# Antibody variants against a galactitol-specific phosphotransferase IIB component

The site on the galactitol-specific phosphotransferase enzyme IIB component from Eubacteriaceae poses a mixed chemical problem. An acidic loop leads into a largely nonpolar strand, with helices nearby, so a binder must accommodate carboxylates, hydrophobic side chains and exposed backbone together. Every outcome and contact here reflects how a structure prediction model sees the interface, not a laboratory measurement.

Target sequence: MKTVLVACGAAVATSTVVAKKIEKIASENGVELKTVQAKASEVAQKAAEIKPDIIVCTCQLEGDVDIPVMNGRSFLTGINLQKTTGELLEILRG

Starting antibody Fv: VH: QVQLVQSGAEVKKPGASVKVSCKASGYQFTVYAIHWVRQAPGQGLEWMGYINPNWDTAKYAQNFQDRVTMTRDTSISTAYMELSRLRSDDTAVYYCARRTPPFLPGRRVYWGQGTTVTVSS VL: DIVMSQSPSSLSASVGDRVTITCKSSQSIFDKEYKKNRLAWYQQKPGKSPKLLIYWARSRASGVPDRFSGSGSGTDFTLTISSLQPEDFATYYCQQSYSGTTFGQGTKLEIK

Predicted structure:
Amino acid sequence: MKTVLVACGAAVATSTVVAKKIEKIASENGVELKTVQAKASEVAQKAAEIKPDIIVCTCQLEGDVDIPVMNGRSFLTGINLQKTTGELLEILRG
Amino acid sequence: QVQLVQSGAEVKKPGASVKVSCKASGYQFTVYAIHWVRQAPGQGLEWMGYINPNWDTAKYAQNFQDRVTMTRDTSISTAYMELSRLRSDDTAVYYCARRTPPFLPGRRVYWGQGTTVTVSS
Amino acid sequence: DIVMSQSPSSLSASVGDRVTITCKSSQSIFDKEYKKNRLAWYQQKPGKSPKLLIYWARSRASGVPDRFSGSGSGTDFTLTISSLQPEDFATYYCQQSYSGTTFGQGTKLEIK
Repeated sequence: MKTVLVACGAAVATSTVVAKKIEKIASENGVELKTVQAKASEVAQKAAEIKPDIIVCTCQLEGDVDIPVMNGRSFLTGINLQKTTGELLEILRG
Repeated sequence: QVQLVQSGAEVKKPGASVKVSCKASGYQFTVYAIHWVRQAPGQGLEWMGYINPNWDTAKYAQNFQDRVTMTRDTSISTAYMELSRLRSDDTAVYYCARRTPPFLPGRRVYWGQGTTVTVSS
Repeated sequence: DIVMSQSPSSLSASVGDRVTITCKSSQSIFDKEYKKNRLAWYQQKPGKSPKLLIYWARSRASGVPDRFSGSGSGTDFTLTISSLQPEDFATYYCQQSYSGTTFGQGTKLEIK
């Protein structure tokens, strides 16, 4: 079971869209995972609590959390989605 | 396996700039920050900053804020550190490094081999 | 910036000795979210890159022999080598990662 922390700025609807896209990608590719959503300002606290395998964030995070961090904007815009999906799956399978 | 391979030694004059490269392999380059640390001869380790390759954004130590630029080229999995307006006390070995998540057992830091930069008249 | 002060600056010891190196931070480096002190110890041999020994003040890094141990909390931290081996000749650095990153000035360990 893999855990993905999905974070966006203040807009909760944005993180939900990204989280649902990631869950669909995982289902289509046989990856067992769950998503947890947070505001970007809460990422450090939430990451310590849930210890995610990867953080997918649509805005730049402050600080280095030493956890893999992916730019999630492709899941919103569709731009470079195929490349971003491949990178996500590689991390989730590894 | 995870490797960080740095560019070769450089000799520079005061006032010049140096750009050190750090090529990553064996992992997804864009998802981990690359840190830069230097060590002057006979001295301790000095953190210079890091770059987040996914956003091409960097955070610099205050002492270097106005002279250092950290960049990357994701197409070749390479990070760069450029230090401008070099002084003789910038003579040092420059390292790049990547960390592992702190909650995984057996945490480690992957280091480049170091790049010697000599600044002399 | 958080200042990291190591003691001693250097020391000499014999193979088999128990060696203790201390590190003090200018403020608490306890991370309330992880419930850990953000203190690491590194070993560096001449001409080589540093090697992580201890993270979170007490946890042994990958491949590190169990003669190396860390202790302390808040502002006061200790690296202990329980039975010194010839290969332990090196300089040792503490590092905080609570607010930015800073290293101690180093402790040079010489084997008699």

Numbering is sequential along each chain. Antibody residues are marked heavy or light, and residues without a chain label belong to the target. Each design is made from, and compared with, the best design so far.

## Design 1

Mutating heavy valine 31 to threonine is predicted to be strongly deleterious. In CDR-H1, the valine rests against target Pro68, Val69 and Met70, and its backbone hydrogen bonds to that of Val69. The variant has no reliable pose. Threonine is similar in shape, so the likely cost is placing a hydroxyl in nonpolar surroundings.

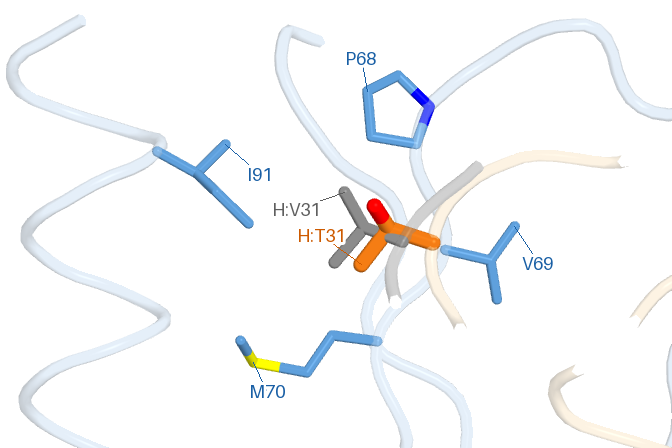
Heavy valine 31 (gray) to threonine (orange), with target Pro68, Val69, Met70 and Ile91 in blue. Here and below, any dashes link polar atoms that lie close in one sampled model; some don't hold up in repeat predictions, and the text doesn't count them.

## Design 2

Heavy alanine 33 to arginine, together with heavy tryptophan 55 to valine, ranks far lower. The CDR-H1 alanine only grazes Asp64, while the CDR-H2 tryptophan covers Cys57, Cys59, Gln60 and the stretch from Val69 to Asn71. The model cannot place this variant confidently. Crowding by arginine and lost aromatic packing are both plausible, and this design cannot separate them.

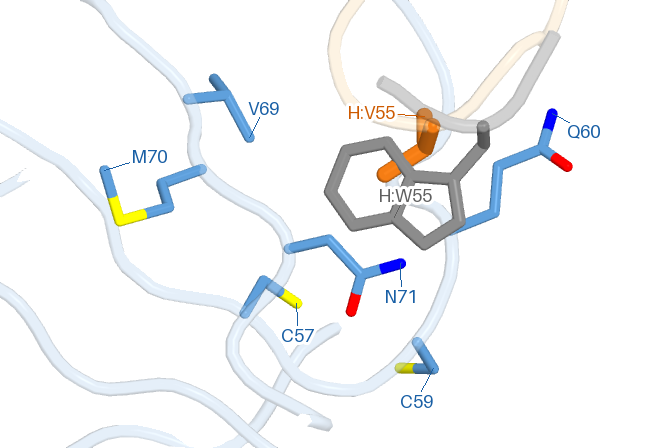
Heavy tryptophan 55 to valine, laid onto the earlier pose near target Cys57, Gln60 and Met70.

## Design 3

Heavy asparagine 54 to leucine with heavy phenylalanine 103 to isoleucine is strongly disfavored by the calculation. The asparagine hydrogen bonds to the Val69 backbone and touches Met70 and Asn71, and the CDR-H3 phenylalanine lies against Lys51 and Ile67. No dependable pose results. Leucine lacks the polar amide and isoleucine the flat ring, and either loss could be responsible.

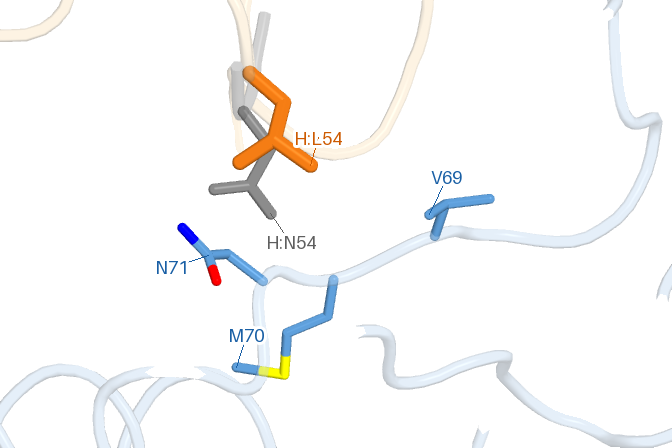
Heavy asparagine 54 to leucine, beside target Val69, Met70 and Asn71.

## Design 4

The combination of heavy histidine 35 to arginine and heavy tyrosine 50 to arginine is inferior by the score. Heavy Arg35 replaces a hydrogen bond to Asp64 with salt bridges to Asp64 and Asp66. Heavy Arg50 merely brushes Glu62 and Gly63, giving up the tyrosine's packing and backbone hydrogen bonds at Gly63 and Asp64. Heavy Asn54 also leaves Met70. The new charge pairs apparently do not repay these losses.

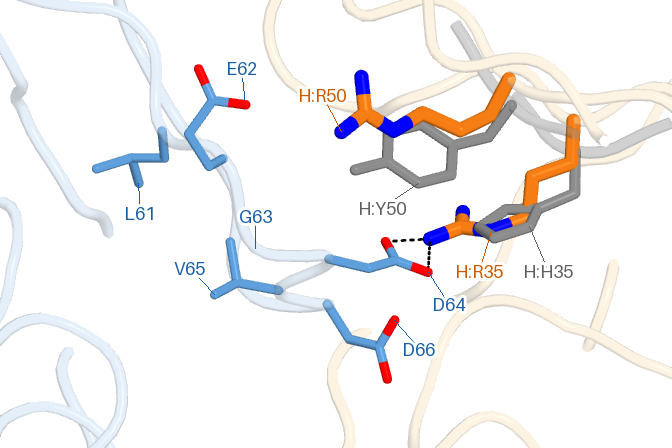
Heavy tyrosine 50 and heavy histidine 35, each to arginine, along target Leu61 to Asp66.

## Design 5

Heavy threonine 30 to isoleucine is predicted to be neutral. The threonine makes marginal contact with Val69 and Glu87, whereas isoleucine settles against Glu87 as heavy Gln28 loses that contact. Heavy Val31 gains Ile54, and heavy His35 moves its hydrogen bond from Asp64 to Asp66. Gains and losses seem to cancel, and the starting design is retained.

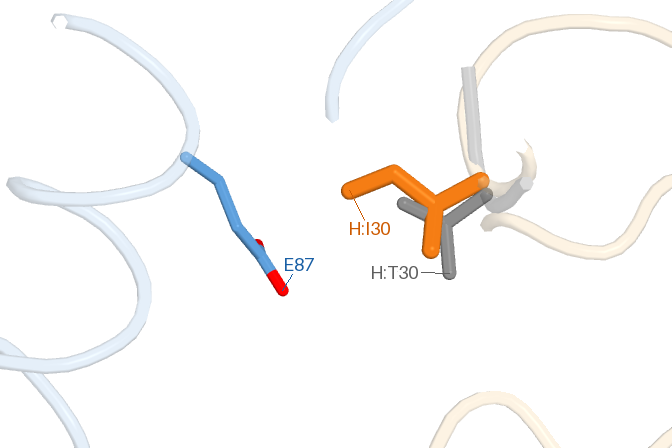
Heavy threonine 30 to isoleucine, next to target Glu87.

## Design 6

With heavy valine 31 changed to glutamate, the antibody is expected to be a much weaker binder. The valine's fit against Pro68, Val69 and Met70 gives way to an uncertain placement. Stripping water from a carboxylate is costly, and this patch probably offers no more compensation for a charge than for a hydroxyl.

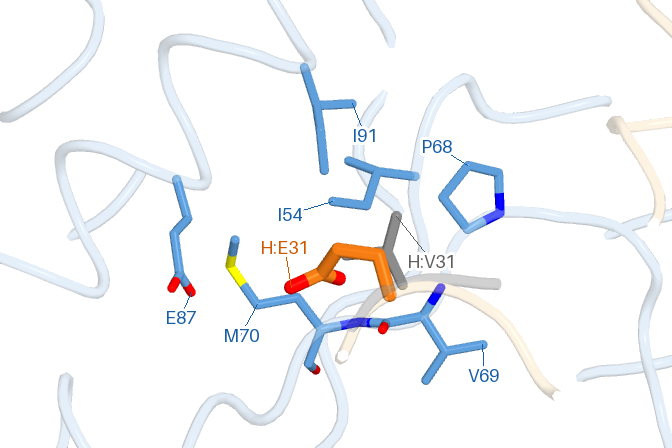
Heavy valine 31 to glutamate, among target Ile54, Pro68, Val69, Met70, Glu87 and Ile91.

## Design 7

Heavy glutamine 28 to histidine plus heavy arginine 107 to histidine ranks much lower. The glutamine lies along Glu87, Glu90 and Ile91 and hydrogen bonds to Glu90, while the CDR-H3 arginine forms a salt bridge with Asp66. The variant's pose is unresolved. Histidine, short and mostly uncharged, would replace that salt bridge poorly, but neither mutation is tested alone.

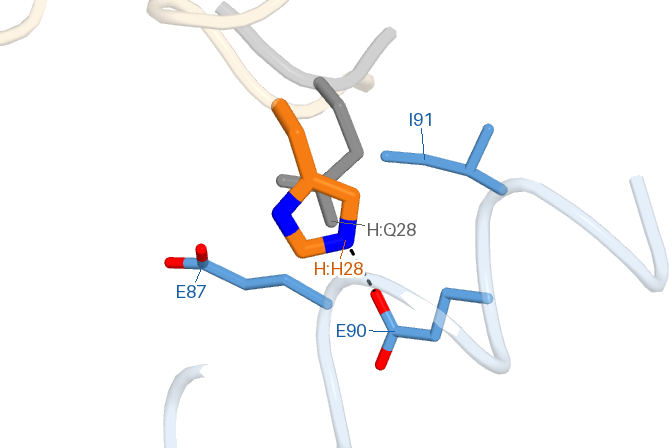
Heavy glutamine 28 to histidine, facing target Glu87, Glu90 and Ile91.

## Design 8

Heavy threonine 100 to aspartate with light glutamate 33 to lysine is predicted to be beneficial, and both mutations are carried forward. Heavy residue 100 scarcely reaches Asp66 in either form. In CDR-L1, the glutamate touches Gln45 and Ala48, whereas the lysine meets Ala44.

Elsewhere, heavy His35 switches from Asp64 to Asp66, heavy Tyr50 trades Gly63 for Val65, and heavy Pro101 gains Pro68. Reversing a negative charge near the acidic loop may help, but the improvement belongs to the pair.

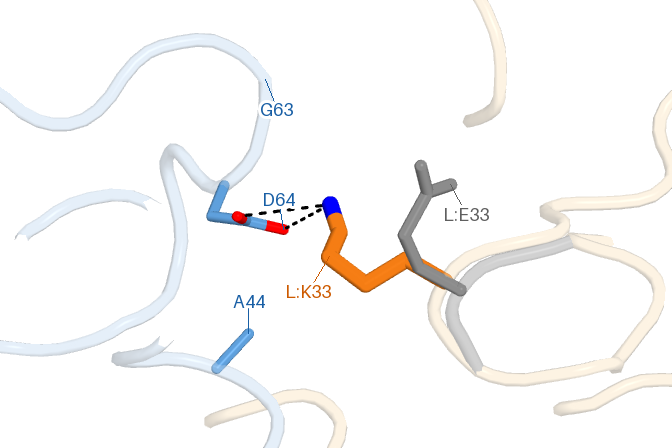
Light glutamate 33 to lysine near target Ala44, Gly63 and Asp64, with the old binder laid onto the new pose.

## Design 9

The calculation strongly disfavors heavy valine 31 to phenylalanine. In the best design so far, the valine nestles among Ile54, Pro68, Val69 and Met70, and with the ring no trustworthy pose emerges. Hydrophobicity alone is evidently insufficient. Extra bulk may prevent the close approach needed for the backbone hydrogen bond with Val69.

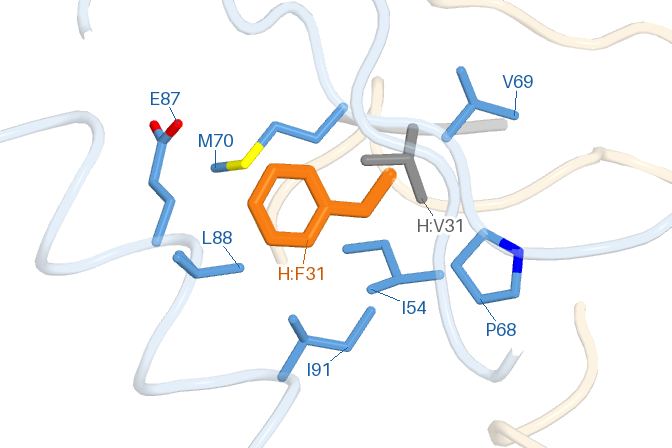
Heavy valine 31 to phenylalanine, with target Ile54, Pro68, Val69, Met70, Leu88 and Ile91.

## Design 10

Heavy asparagine 54 to tyrosine, paired with heavy threonine 57 to glutamine, is far inferior by the score. The asparagine's hydrogen bond to the Val69 backbone gives way to tyrosine packing against Cys57, Val69 and Asn71. The threonine's hydrogen bond to Gln60 also disappears, and glutamine only skims Leu61, Glu62 and Gly63. The antibody adopts a different pose, suggesting that the original cannot accommodate one or both larger residues.

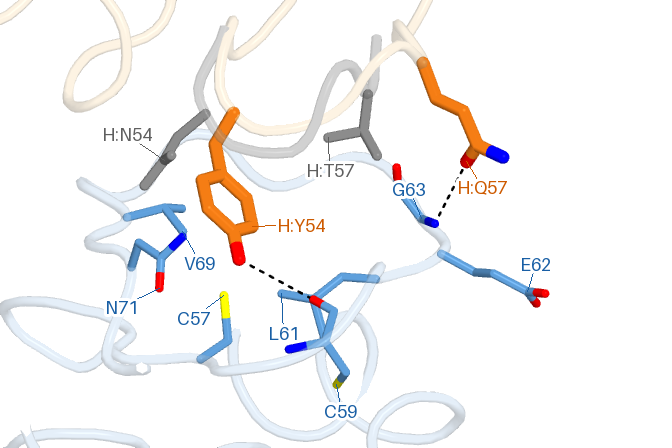
Heavy asparagine 54 to tyrosine and heavy threonine 57 to glutamine near target Cys57, Glu62 and Val69, with the old binder laid onto the new pose.

## Design 11

Changing heavy arginine 99 to glutamine is predicted to be highly deleterious. This CDR-H3 arginine lies against Asp66 and forms a salt bridge with it, and without it the model finds no convincing arrangement. Glutamine can hydrogen bond but is shorter and neutral, which points to a need for positive charge, reach or both.

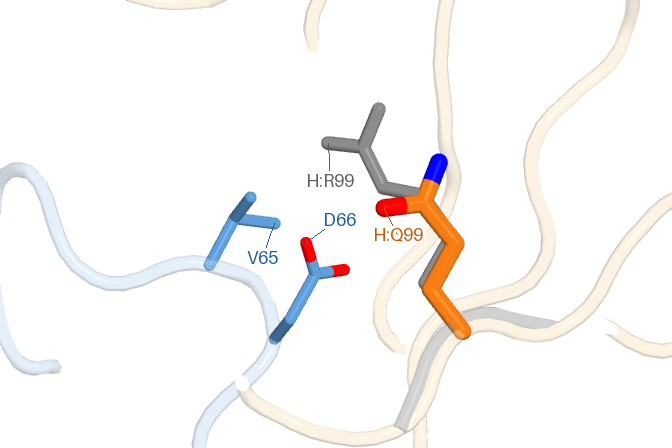
Heavy arginine 99 to glutamine, laid onto the earlier pose beside target Val65 and Asp66.

## Design 12

Heavy tyrosine 50 to leucine ranks far below the best design so far. The tyrosine contacts Val65, whereas leucine meets Asp66 in a shifted pose. Heavy Asn54 and heavy Trp55 gain packing, but heavy Gln28 loses Glu90 and Ile91, and heavy Val31 no longer packs against Val69. The ring may help set an orientation on which CDR-H1 depends.

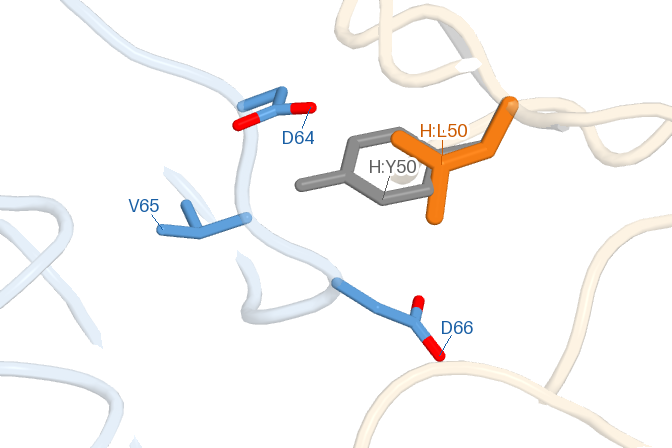
Heavy tyrosine 50 to leucine near target Asp64, Val65 and Asp66, with the old binder laid onto the new pose.

## Design 13

Heavy glutamine 28 to valine is favored by the calculation and is carried forward. The glutamine hydrogen bonds to Glu90 and touches Ile91. Valine forfeits that bond but lies against Glu87, Glu90 and Ile91. An exposed hydrogen bond competes with water, so compact packing against this helix, including the glutamates' methylene groups, may be worth more.

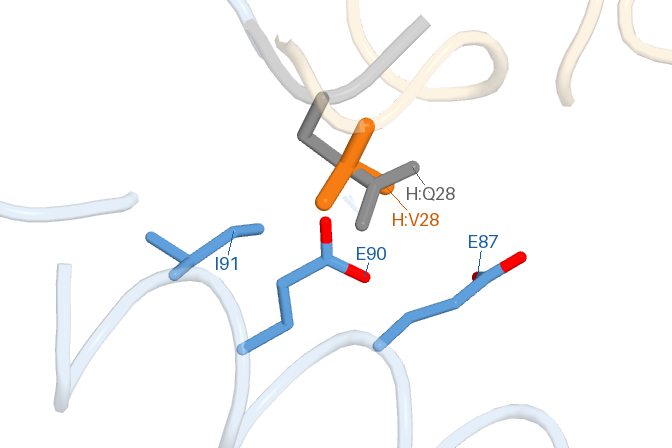
Heavy glutamine 28 to valine, facing target Glu87, Glu90 and Ile91.

## Design 14

Mutating heavy phenylalanine 103 to serine is expected to give a far weaker binder. The ring spans Ala47, Ala48 and Ile67, while serine hardly reaches Pro52. The pose shifts, and hydrogen bonds from heavy Thr30 to Glu87, heavy His35 to Asp66 and heavy Thr57 to Gln60 are lost. The ring thus appears to steady the wider interface.

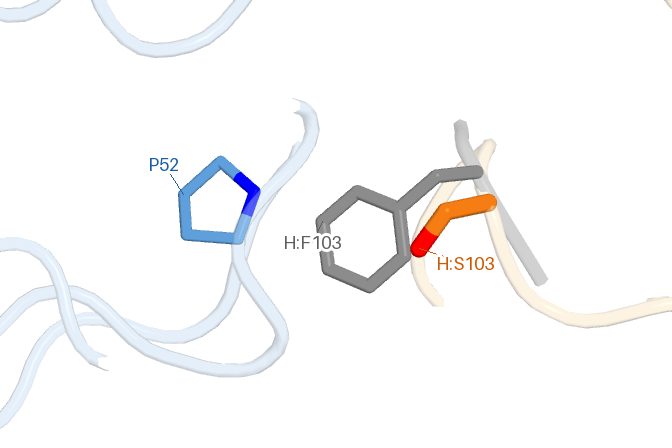
Heavy phenylalanine 103 to serine near target Pro52, with the old binder laid onto the new pose.

## Design 15

Heavy histidine 35 to isoleucine with heavy aspartate 100 to histidine is greatly inferior by the score. Heavy His35 hydrogen bonds to Asp66 and heavy Asp100 grazes it, but neither replacement keeps a consistent target contact. Hydrogen bonds to Glu87 and Gln60 also vanish, although light Arg38 gains a salt bridge with Asp66. Losing heavy His35 is a plausible cause that the double mutation cannot establish.

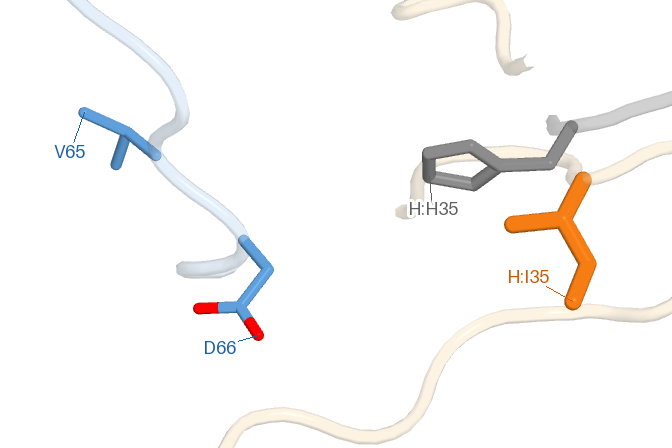
Heavy histidine 35 to isoleucine, beside target Val65 and Asp66.

## Design 16

Light tyrosine 34 to arginine ranks lower. The mutation exchanges packing against Ala48 for a salt bridge with Asp64. Heavy Phe103 also loses Ala48 and light Lys33 loses Ala44, despite new heavy-chain contacts with Lys51 and Val65. Covering this helix seems more valuable than adding a charge pair.

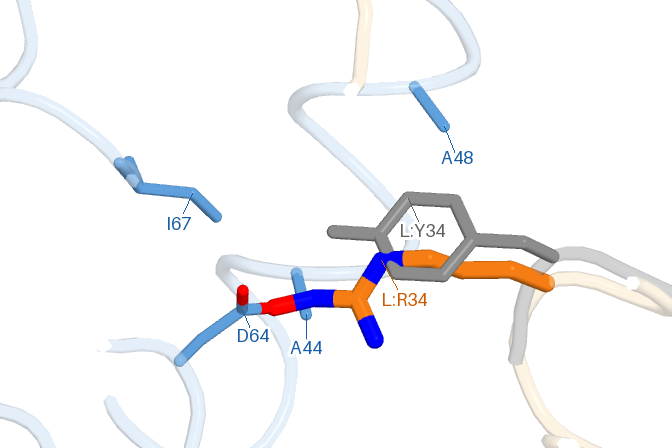
Light tyrosine 34 to arginine, with target Ala44, Ala48, Asp64 and Ile67.

## Design 17

Light lysine 33 to tyrosine is superior by the score and is carried forward. Lysine contacts Ala44, and the tyrosine extends across both Ala44 and Gln45. CDR-H3 adjusts as well: heavy Phe103 gains Lys51 and Pro52, heavy Pro101 moves from Pro68 to Ile67, and heavy Pro102 releases Asp66 and Ile67. A broad ring probably suits this helix surface, where positive charge appears unnecessary.

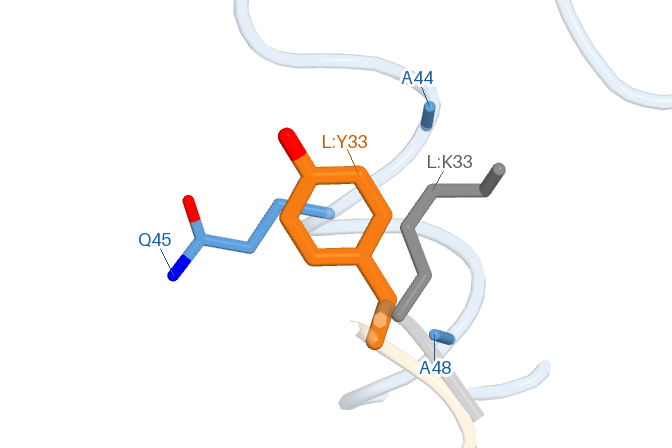
Light lysine 33 to tyrosine near target Ala44, Gln45 and Ala48, with the old binder laid onto the new pose.

## Design 18

Heavy tryptophan 55 to serine is predicted to be neutral and is not adopted. The tryptophan covers Cys59, Gln60, Val69, Met70 and Asn71. Serine makes no lasting contact, and heavy Thr57 loses its hold on Gln60. The contacts do not explain why this costs so little. The result makes heavy Arg33 the likelier cause in design 2, although heavy Val55 is never tested alone.

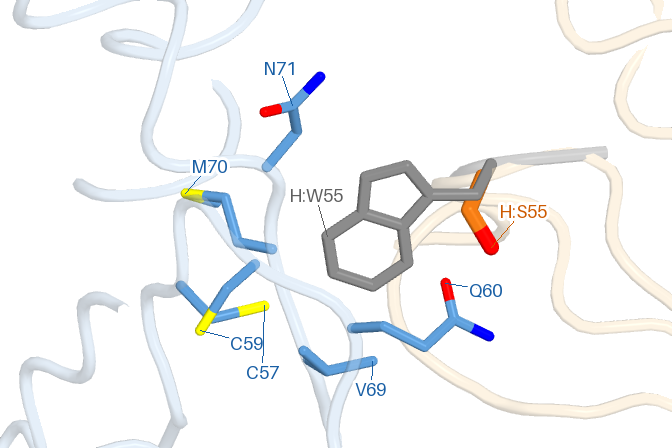
Heavy tryptophan 55 to serine, with target Cys57, Cys59, Gln60, Val69, Met70 and Asn71.

## The final design

Design 17 is the best overall and ranks far higher than the start. Its net mutations are heavy glutamine 28 to valine, heavy threonine 100 to aspartate and light glutamate 33 to tyrosine.

Final sequence: VH: QVQLVQSGAEVKKPGASVKVSCKASGYVFTVYAIHWVRQAPGQGLEWMGYINPNWDTAKYAQNFQDRVTMTRDTSISTAYMELSRLRSDDTAVYYCARRDPPFLPGRRVYWGQGTTVTVSS VL: DIVMSQSPSSLSASVGDRVTITCKSSQSIFDKYYKKNRLAWYQQKPGKSPKLLIYWARSRASGVPDRFSGSGSGTDFTLTISSLQPEDFATYYCQQSYSGTTFGQGTKLEIK

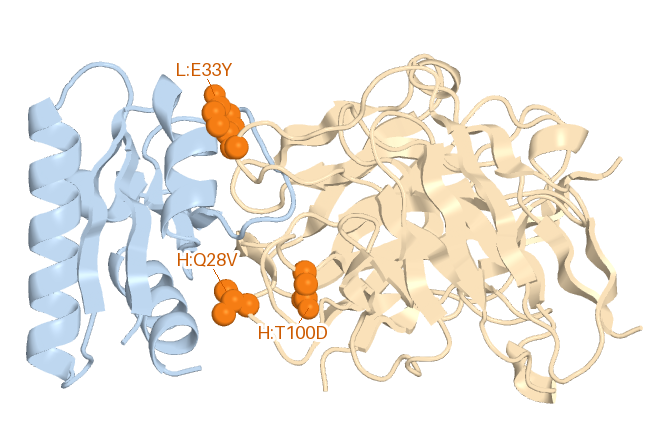
The final complex, with the target pale blue, the binder pale orange and side chains that differ from the start as orange spheres.

## What this target wants from a binder

The predictions favor a small nonpolar valine at heavy 31, fitted against Pro68, Val69 and Met70 with its backbone bonded to Val69. At Asp66 they favor heavy Arg99. Heavy His35 and heavy Arg107 engage the same carboxylate, although their importance, like that of heavy Asn54, is suggested only by double mutations.

Around this center, the predictions favor aromatic rings: heavy Tyr50 on Val65, heavy Phe103 against Lys51, Pro52 and Ile67, and light Tyr33 and light Tyr34 along the helix from Ala44 to Ala48. At heavy 28, compact valine is preferred to glutamine. Heavy 30 tolerates isoleucine and heavy 55 tolerates serine, so extensive contact does not always mark an essential residue.

The changes to avoid are polar, charged or bulky residues at heavy 31, loss of the arginine at heavy 99, and removal of the rings at heavy 50, heavy 103 or light 34. Despite the acidic loop, the designs that give up tyrosine packing while gaining arginine salt bridges are predicted to bind more weakly.